The target was prefoldin subunit 1 from a yeast of the family Phaffomycetaceae, and the binder was a 69-residue minibinder with two helices facing it.

Target sequence: MDQQLQKNKAELQMVQVQLDRKTVDAKLIDITKEELKSGSNENRVWEGVGKIFLSQSIDEYKDRLNQDQKNIFDQTKAMKIKRDYLTTSLEKTVDSMNSILSGKRPE

Starting binder: MSEKEEEMLRLLEAMEELFEESMQMMQQAAQEAMQNGASEEEVQQIMMEYKEQYFAKDDELLNEMAKLL

Predicted starting complex, target first:
């Protein structure tokens, strides 16, 4: 026993990898947002016609960062539910194996 | 069982099926690459590409779960 135990472990490991990646992505977004605050002051927005276009692109970029941050937060909540589901499934599989190995044998 | 609980379970089961299918495809692609003489680094790149595809599809199901929360 068995393929179910190995599948549950493998999938749970993958969820942990994904959660770690979401954590890193969230931190990178936070860092990027702080860098934009520090380097994106009002003087840069007013530097000519081509820079007006650049300012609009920066605002669109900030909006995408905020949307990405929200998506990561929502996905993290769903992934924690998936992790709990897989953890419960793994515990039930181990409990079934322990019952068999402990000698609960019908005649 | 509520409609939300039923949909949550459907999504969790769909994620399990997606994982199994994706890992099988990745293993097959890795085996084909090794048979064709790919280096260990090339095999790891192929596996990473399949994992990224899995993550993208899994993210869609996770977003559906998030809507139920």
């Amino acid at each position: 026993m068995d393929q179910q135990l190995q599948k549950n472990k493998a999938e749970l490991q993958m969820v942990q990898v994904q959660l770690d990646r979401k954590t890193v992505d969230a931190k990178l977004i936070d860092i990027t947002k702080e860098e934009l605050k520090s380097g994106s002051n009002e003087n840069r927005v007013w530097e000519g016609v081509g820079k007006i276009f650049l300012s609009q692109s920066i605002d669109e970029y900030k909006d995408r960062l905020n949307q990405d941050q929200k998506n990561i937060f929502d996905q993290t909540k769903a992934m924690k539910i998936k992790r709990d589901y897989l953890t419960t499934s793994l515990e039930k599989t181990v409990d079934s194996m322990n019952s068999i190995l402990s000698g609960k044998r019908p005649e | 069982m509520s409609e939300k609980e039923e949909e949550m379970l459907r999504l969790l089961e769909a994620m399990e099926e997606l994982f199994e299918e994706s890992m099988q495809m990745m293993q097959q692609a890795a085996q084909e690459a090794m048979q064709n003489g790919a280096s260990e680094e090339e095999v790891q790149q192929i596996m990473m590409e399949y994992k990224e595809q899995y993550f993208a599809k899994d993210d869609e199901l996770l977003n559906e779960m998030a809507k139920l929360l």

The site spanned two helical stretches of the target, Lys7 to Lys22 and Asp74 to Leu86. It mixed nonpolar side chains, such as Met14, Met79 and Ile81, with charged ones, such as Glu11, Arg21 and Lys82. All structures and outcomes here were computed, and no affinity was measured. Each design was made from and compared with the current lead, initially the starting binder.

The first design carried E13Y and M65W. Binder Glu13 had grazed target Tyr85, and Met65 had rested on target Ala78 and Ile81. The predicted hold on the target was neither tighter nor looser. Tyr13 found no steady partner, while Trp65 lay against target Ile81 and Lys82. Other contacts came and went, and the added rings seemed to bring no net benefit. Neither was kept.

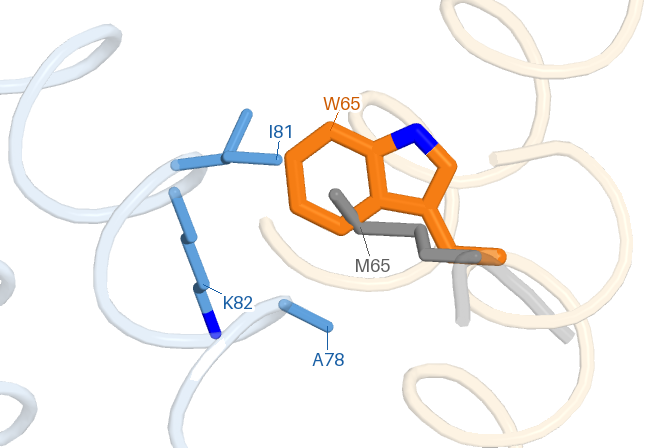
M65W, with the old side chain gray, the new one orange, and target Ala78, Ile81 and Lys82 blue. Here and below, any dashes link polar atoms that lie close in one sampled model; some don't hold up in repeat predictions, and the text doesn't count them.

Next came E16Y and M65K. Binder Glu16 had touched target Tyr85 while sitting near the like charge of target Glu11, and Met65 had covered Ala78 and Ile81. Carrying both mutations, the binder was predicted to attach far less firmly. No reliable bound arrangement emerged. A crowded tyrosine or a lysine charge on a nonpolar patch could have been responsible, but the two could not be separated.

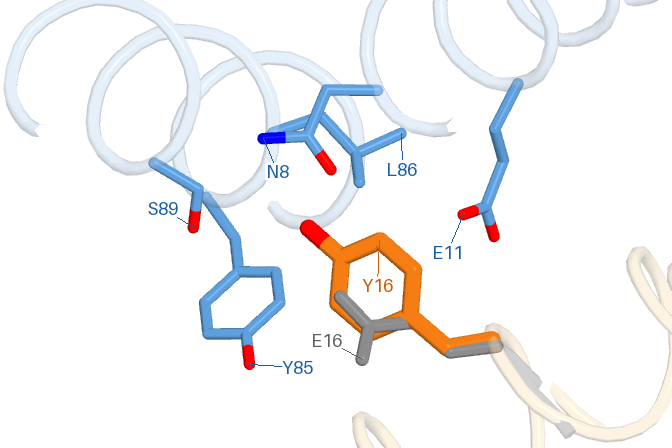
E16Y, laid onto the earlier design's pose, with target Glu11, Tyr85 and Leu86.

E52D shortened a binder glutamate that had formed a salt bridge with target Arg21. The predicted consequence was weakened binding. Asp52 had no steady contact, and the binder's Phe55 also lost touch with Arg21. Aspartate has the same charge but one less methylene, so reach was probably the problem.

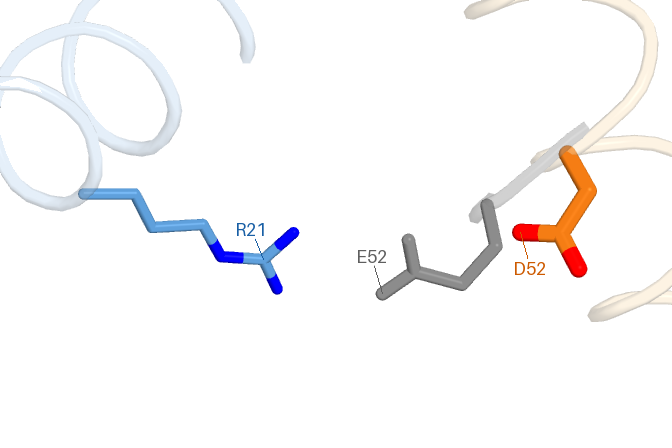
E52D beside target Arg21.

E20D and L62Q were tested together. Binder Glu20 had formed a salt bridge with target Lys7, and Leu62 had nestled against target Ala78 and Met79. For this design, the computed affinity declined. Asp20 kept the bridge, but Gln62 touched only Met79, and the link from binder Asp59 to target Lys22 disappeared. A polar amide may have suited the nonpolar patch poorly, though neither mutation was tested alone.

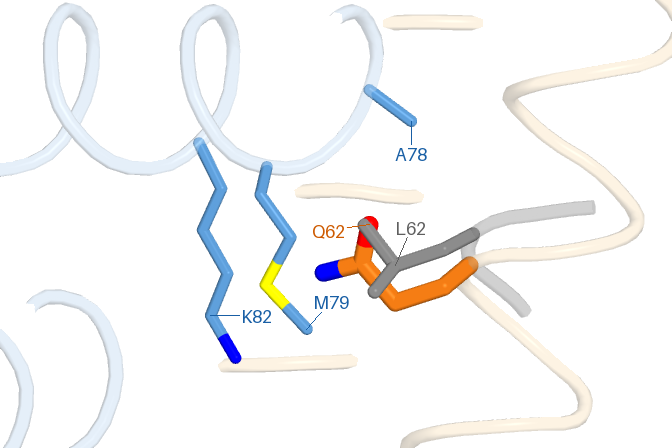
L62Q with target Ala78, Met79 and Lys82.

F55A removed a binder ring that had lain across target Met14, Gln18 and Arg21. Modelled binding deteriorated. Ala55 made no lasting contact, and the Glu52 bridge to target Arg21 was among the interactions lost. The ring had probably both covered this surface and steadied its neighbours.

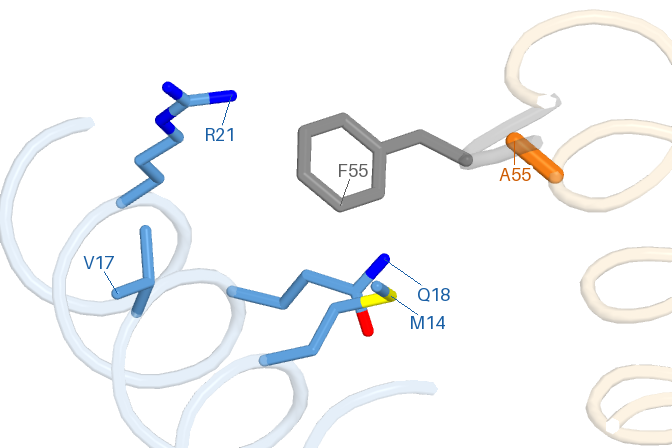
F55A with target Met14, Val17, Gln18 and Arg21.

F55M put a flexible nonpolar chain in place of that same ring over Met14, Gln18 and Arg21. Introduced into the binder, it compromised the predicted affinity. Met55 only brushed Gln18 and Arg21, and the binder's Phe19 and Met23 both came off target Met14. Hydrophobicity alone was apparently no substitute for a flat, rigid face.

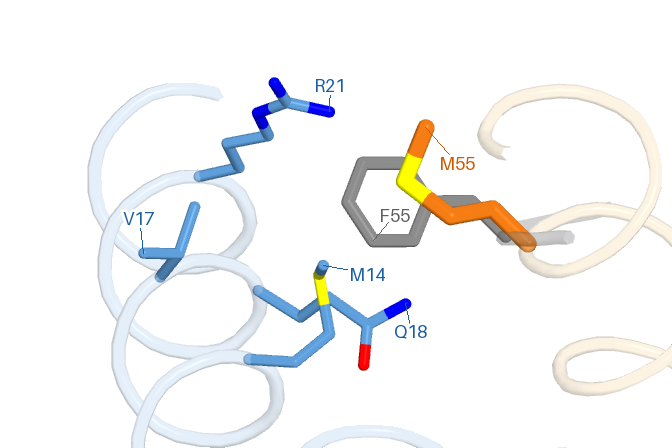
F55M with target Met14, Val17, Gln18 and Arg21.

The next design combined L9W and E16N. Binder Leu9 had just reached target Tyr85, and Glu16 had leaned on the same ring, near target Glu11. The predicted effect was a looser hold. Trp9 settled against Tyr85 and Asn16 hydrogen-bonded to it, with the like-charge pairing gone. These seemingly favorable contacts did not explain the result, and the starting binder remained the current lead.

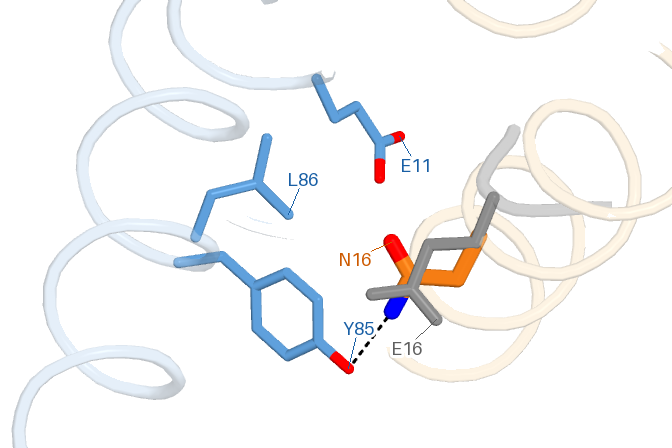
E16N with target Glu11, Tyr85 and Leu86.

M15S replaced a binder methionine that had lain along target Lys82. With this mutation, the binder was expected to attach more firmly. Ser15 hydrogen-bonded to Lys82, and binder Glu16 gained contact with target Leu86, although the Glu20 bridge to target Lys7 and the Met65 contact with target Ile81 were lost. A small hydroxyl probably suited the lysine's charged tip better than a long nonpolar chain did. This design became the current lead.

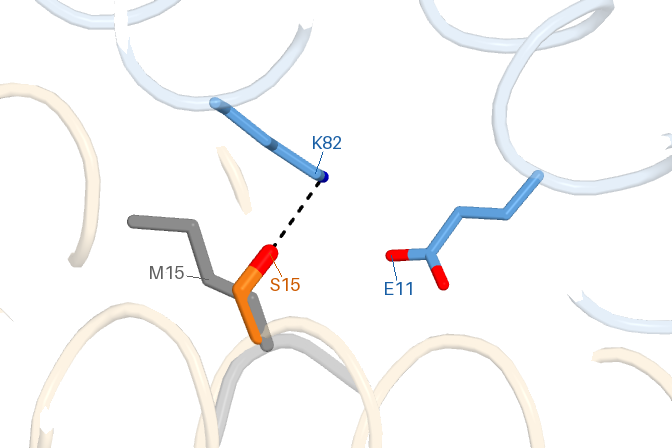
M15S with target Glu11 and Lys82.

F55Y added a hydroxyl to the binder ring spanning target Met14, Gln18 and Arg21. The consequence in the model was weakened binding. Tyr55 kept the same partners, and a few contacts appeared elsewhere, so the contacts gave no explanation. Partly burying a hydroxyl without a good partner was one possible cost. Phe55 stayed.

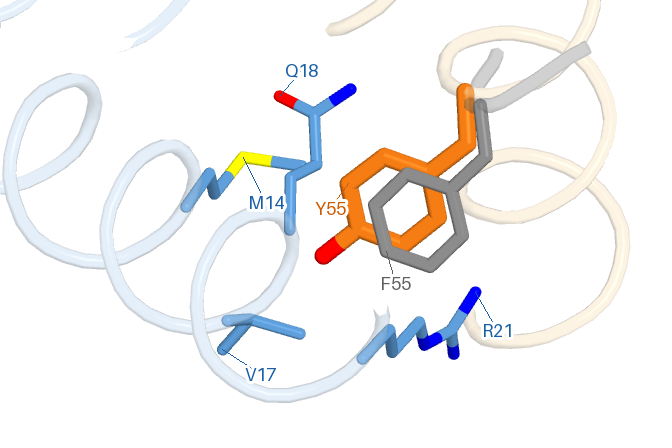
F55Y with target Met14, Val17, Gln18 and Arg21.

Y54E was then paired with F55Y. Binder Tyr54 had rested on target Met14 and hydrogen-bonded to target Lys82, while Phe55 had covered Met14, Gln18 and Arg21. The predicted affinity declined steeply. Tyr55 again held its partners, but Glu54 hardly reached Met14. Since F55Y alone had cost less, the further loss probably came from trading the ring at 54 for a charge beside a nonpolar residue.

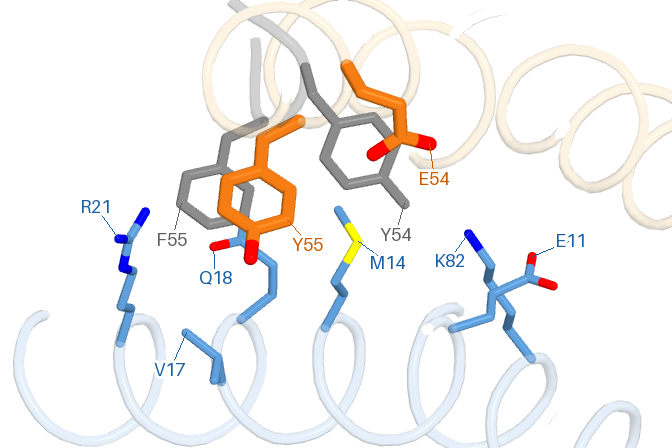
Y54E and F55Y with target Glu11, Met14, Gln18, Arg21 and Lys82.

Y54V, on its own, replaced the binder tyrosine that linked target Met14 and Lys82. Computed binding deteriorated sharply. Val54 only skimmed Met14 and could offer no side-chain hydrogen bond, and binder Phe19 shifted from target Ala10 toward Val15 and Lys82. With both a charged and a nonpolar replacement faring badly, the size and shape of the ring appeared to matter.

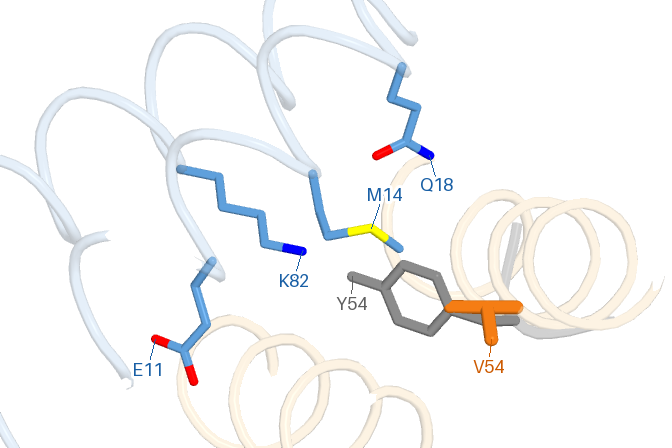
Y54V with target Glu11, Met14, Gln18 and Lys82.

F19A cut back a binder ring that had sat on target Ala10, Glu11 and Met14. The mutation severely compromised the predicted affinity. Ala19 touched only Glu11, and binder Glu16 came away from target Tyr85. A methyl group probably left this surface uncovered while offering no polar interaction in exchange.

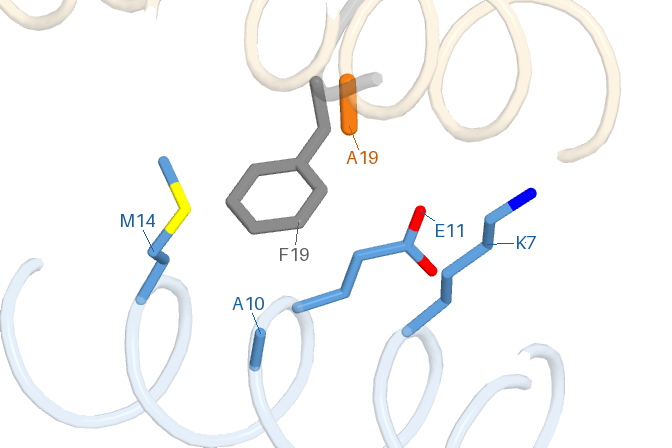
F19A with target Lys7, Ala10, Glu11 and Met14.

K51Q changed a binder lysine that had leaned on target Met14. The modelled hold was about as tight as before. Gln51 made the same contact, suggesting that it depended on the side chain's carbon stem more than on its charge. The mutation was not carried forward.

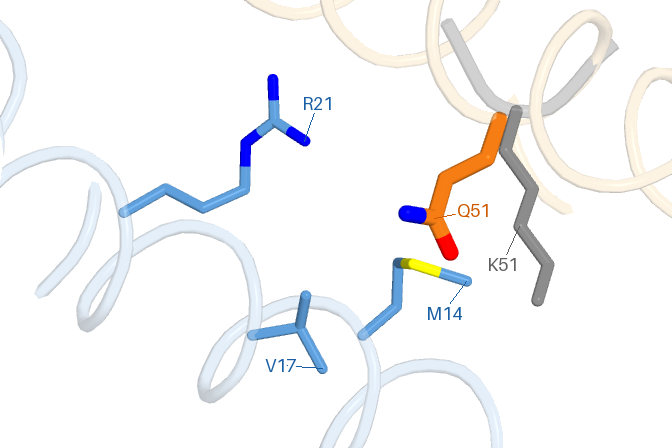
K51Q with target Met14, Val17 and Arg21.

D58Y replaced the binder aspartate that formed a salt bridge with target Lys82. This design was predicted to attach much less firmly. Tyr58 spread over target Gln18, Met79 and Lys82, but the bridge was gone, as was the hydrogen bond from binder Tyr54 to Lys82. The added packing apparently could not make up for depriving the lysine of its countercharge.

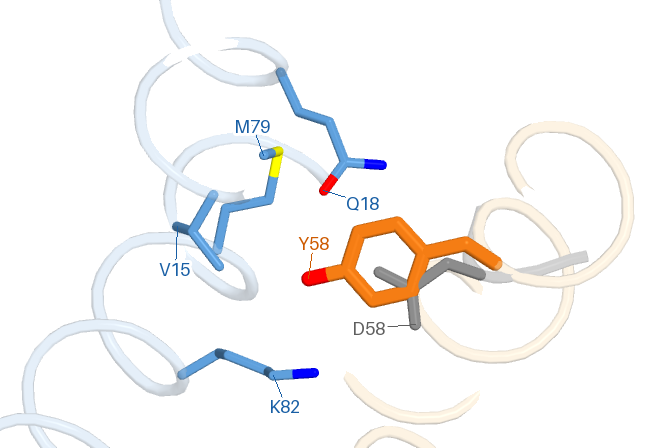
D58Y with target Val15, Gln18, Met79 and Lys82.

L12Y and F19I followed. Binder Leu12 had fitted against target Lys82 and Tyr85, and Phe19 against target Ala10, Glu11 and Met14. The predicted consequence was greatly weakened binding. The model could not place the binder with confidence, leaving no new contacts to interpret. Extra bulk at 12, a branched side chain at 19, or both might have spoiled the fit of the first helix.

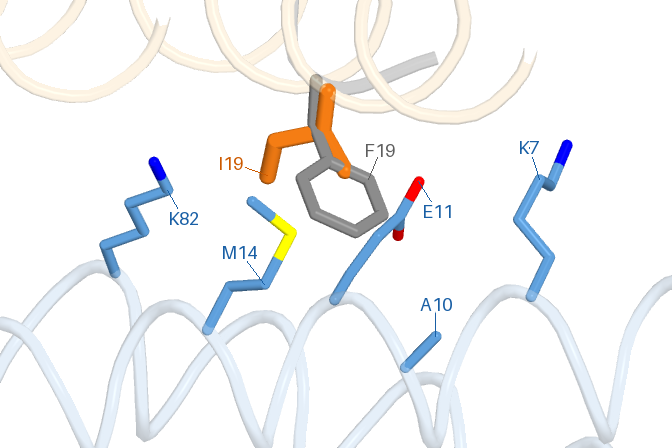
F19I with target Lys7, Ala10, Glu11, Met14 and Lys82.

Another design joined E16S and D58E. Binder Glu16 had touched target Tyr85 and Leu86 while close to target Glu11, and Asp58 had paired with target Lys82. The computed affinity improved. Ser16 hydrogen-bonded to Glu11, turning a likely repulsion into an attraction. Glu58 kept the salt bridge and also reached target Met79. Either mutation could have supplied the gain, which came despite the loss of binder Tyr54's hydrogen bond to Lys82. This design, now holding M15S, E16S and D58E, became the current lead.

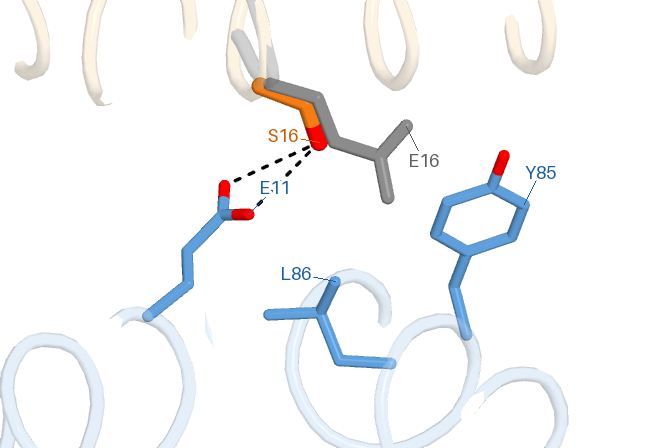
E16S with target Glu11, Tyr85 and Leu86.

F19S exchanged the binder ring on target Ala10, Glu11 and Met14 for a small polar side chain. Predicted binding deteriorated. Ser19 stayed on Glu11 and hydrogen-bonded to target Lys82, but neither it nor binder Met23 touched Met14. The new bond seemed to repay only part of the lost packing, and the mutation was dropped.

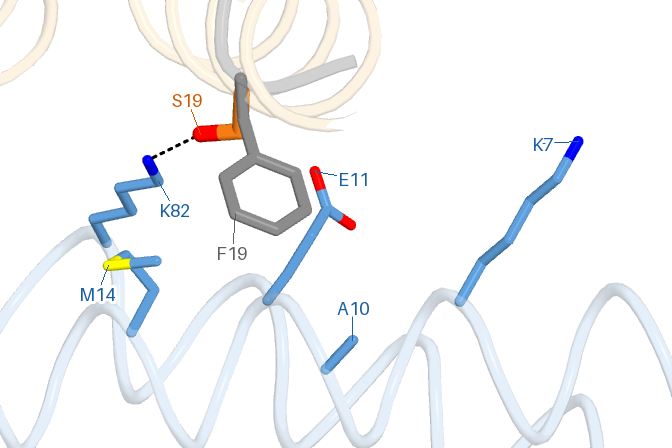
F19S with target Lys7, Ala10, Glu11, Met14 and Lys82.

F19N was combined with D59N. Binder Phe19 had covered target Ala10, Glu11 and Met14, while Asp59 had formed a salt bridge with target Lys22 and touched Gln75. Together the mutations conserved the predicted affinity. Asn19 touched only Glu11, and Asn59 hydrogen-bonded to Lys22 while staying on Gln75. The contacts did not explain why losing the ring was tolerated here. Asparagine may have suited position 19, or D59N may have offset a loss. The current lead was unchanged.

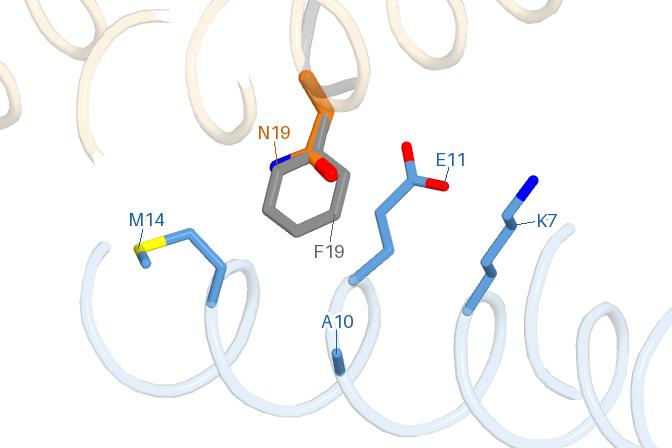
F19N with target Lys7, Ala10, Glu11 and Met14.

The best design overall carried M15S, E16S and D58E. It was predicted to bind far better than the starting binder, and its interface was modelled with confidence.

Final binder: MSEKEEEMLRLLEASSELFEESMQMMQQAAQEAMQNGASEEEVQQIMMEYKEQYFAKEDELLNEMAKLL

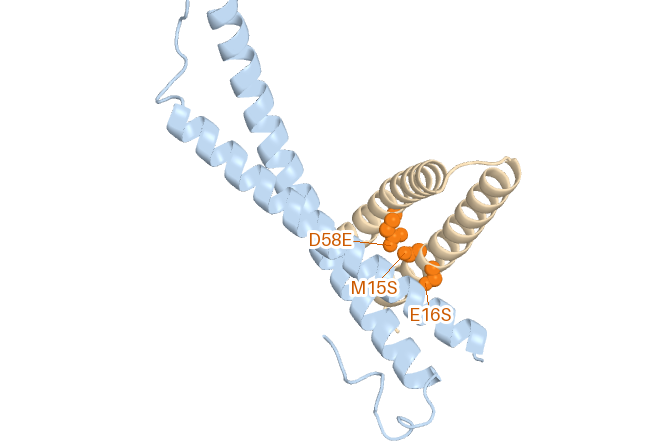
The final complex, with the target pale blue, the binder pale orange, and the side chains that differ from the start as orange spheres.

The predictions favored a binder that gathered aromatic rings around target Met14. Position 55 needed phenylalanine, with alanine, methionine and tyrosine all falling short. Position 54 favored tyrosine, probably for its ring, since its hydrogen bond proved dispensable. Phenylalanine was the safest choice at 19, although asparagine was tolerated alongside D59N.

Around the target's charges, the predictions favored well-matched polar partners. These were serine at binder position 15 and an acid at 58 for target Lys82, and a full-length glutamate at 52 for target Arg21. Serine at 16, facing target Glu11, was favored in combination with glutamate at 58. Leucines at 12 and 62 and methionine at 65 supplied packing along the target's Gln75 to Tyr85 stretch, though they were only ever changed in paired mutations.

The changes to avoid were removing the rings at 54 and 55, shrinking 19 to alanine or serine, shortening the acid at 52, and trading the acid at 58 for a ring. No design that added a tyrosine or tryptophan improved predicted binding, even when it made more contacts.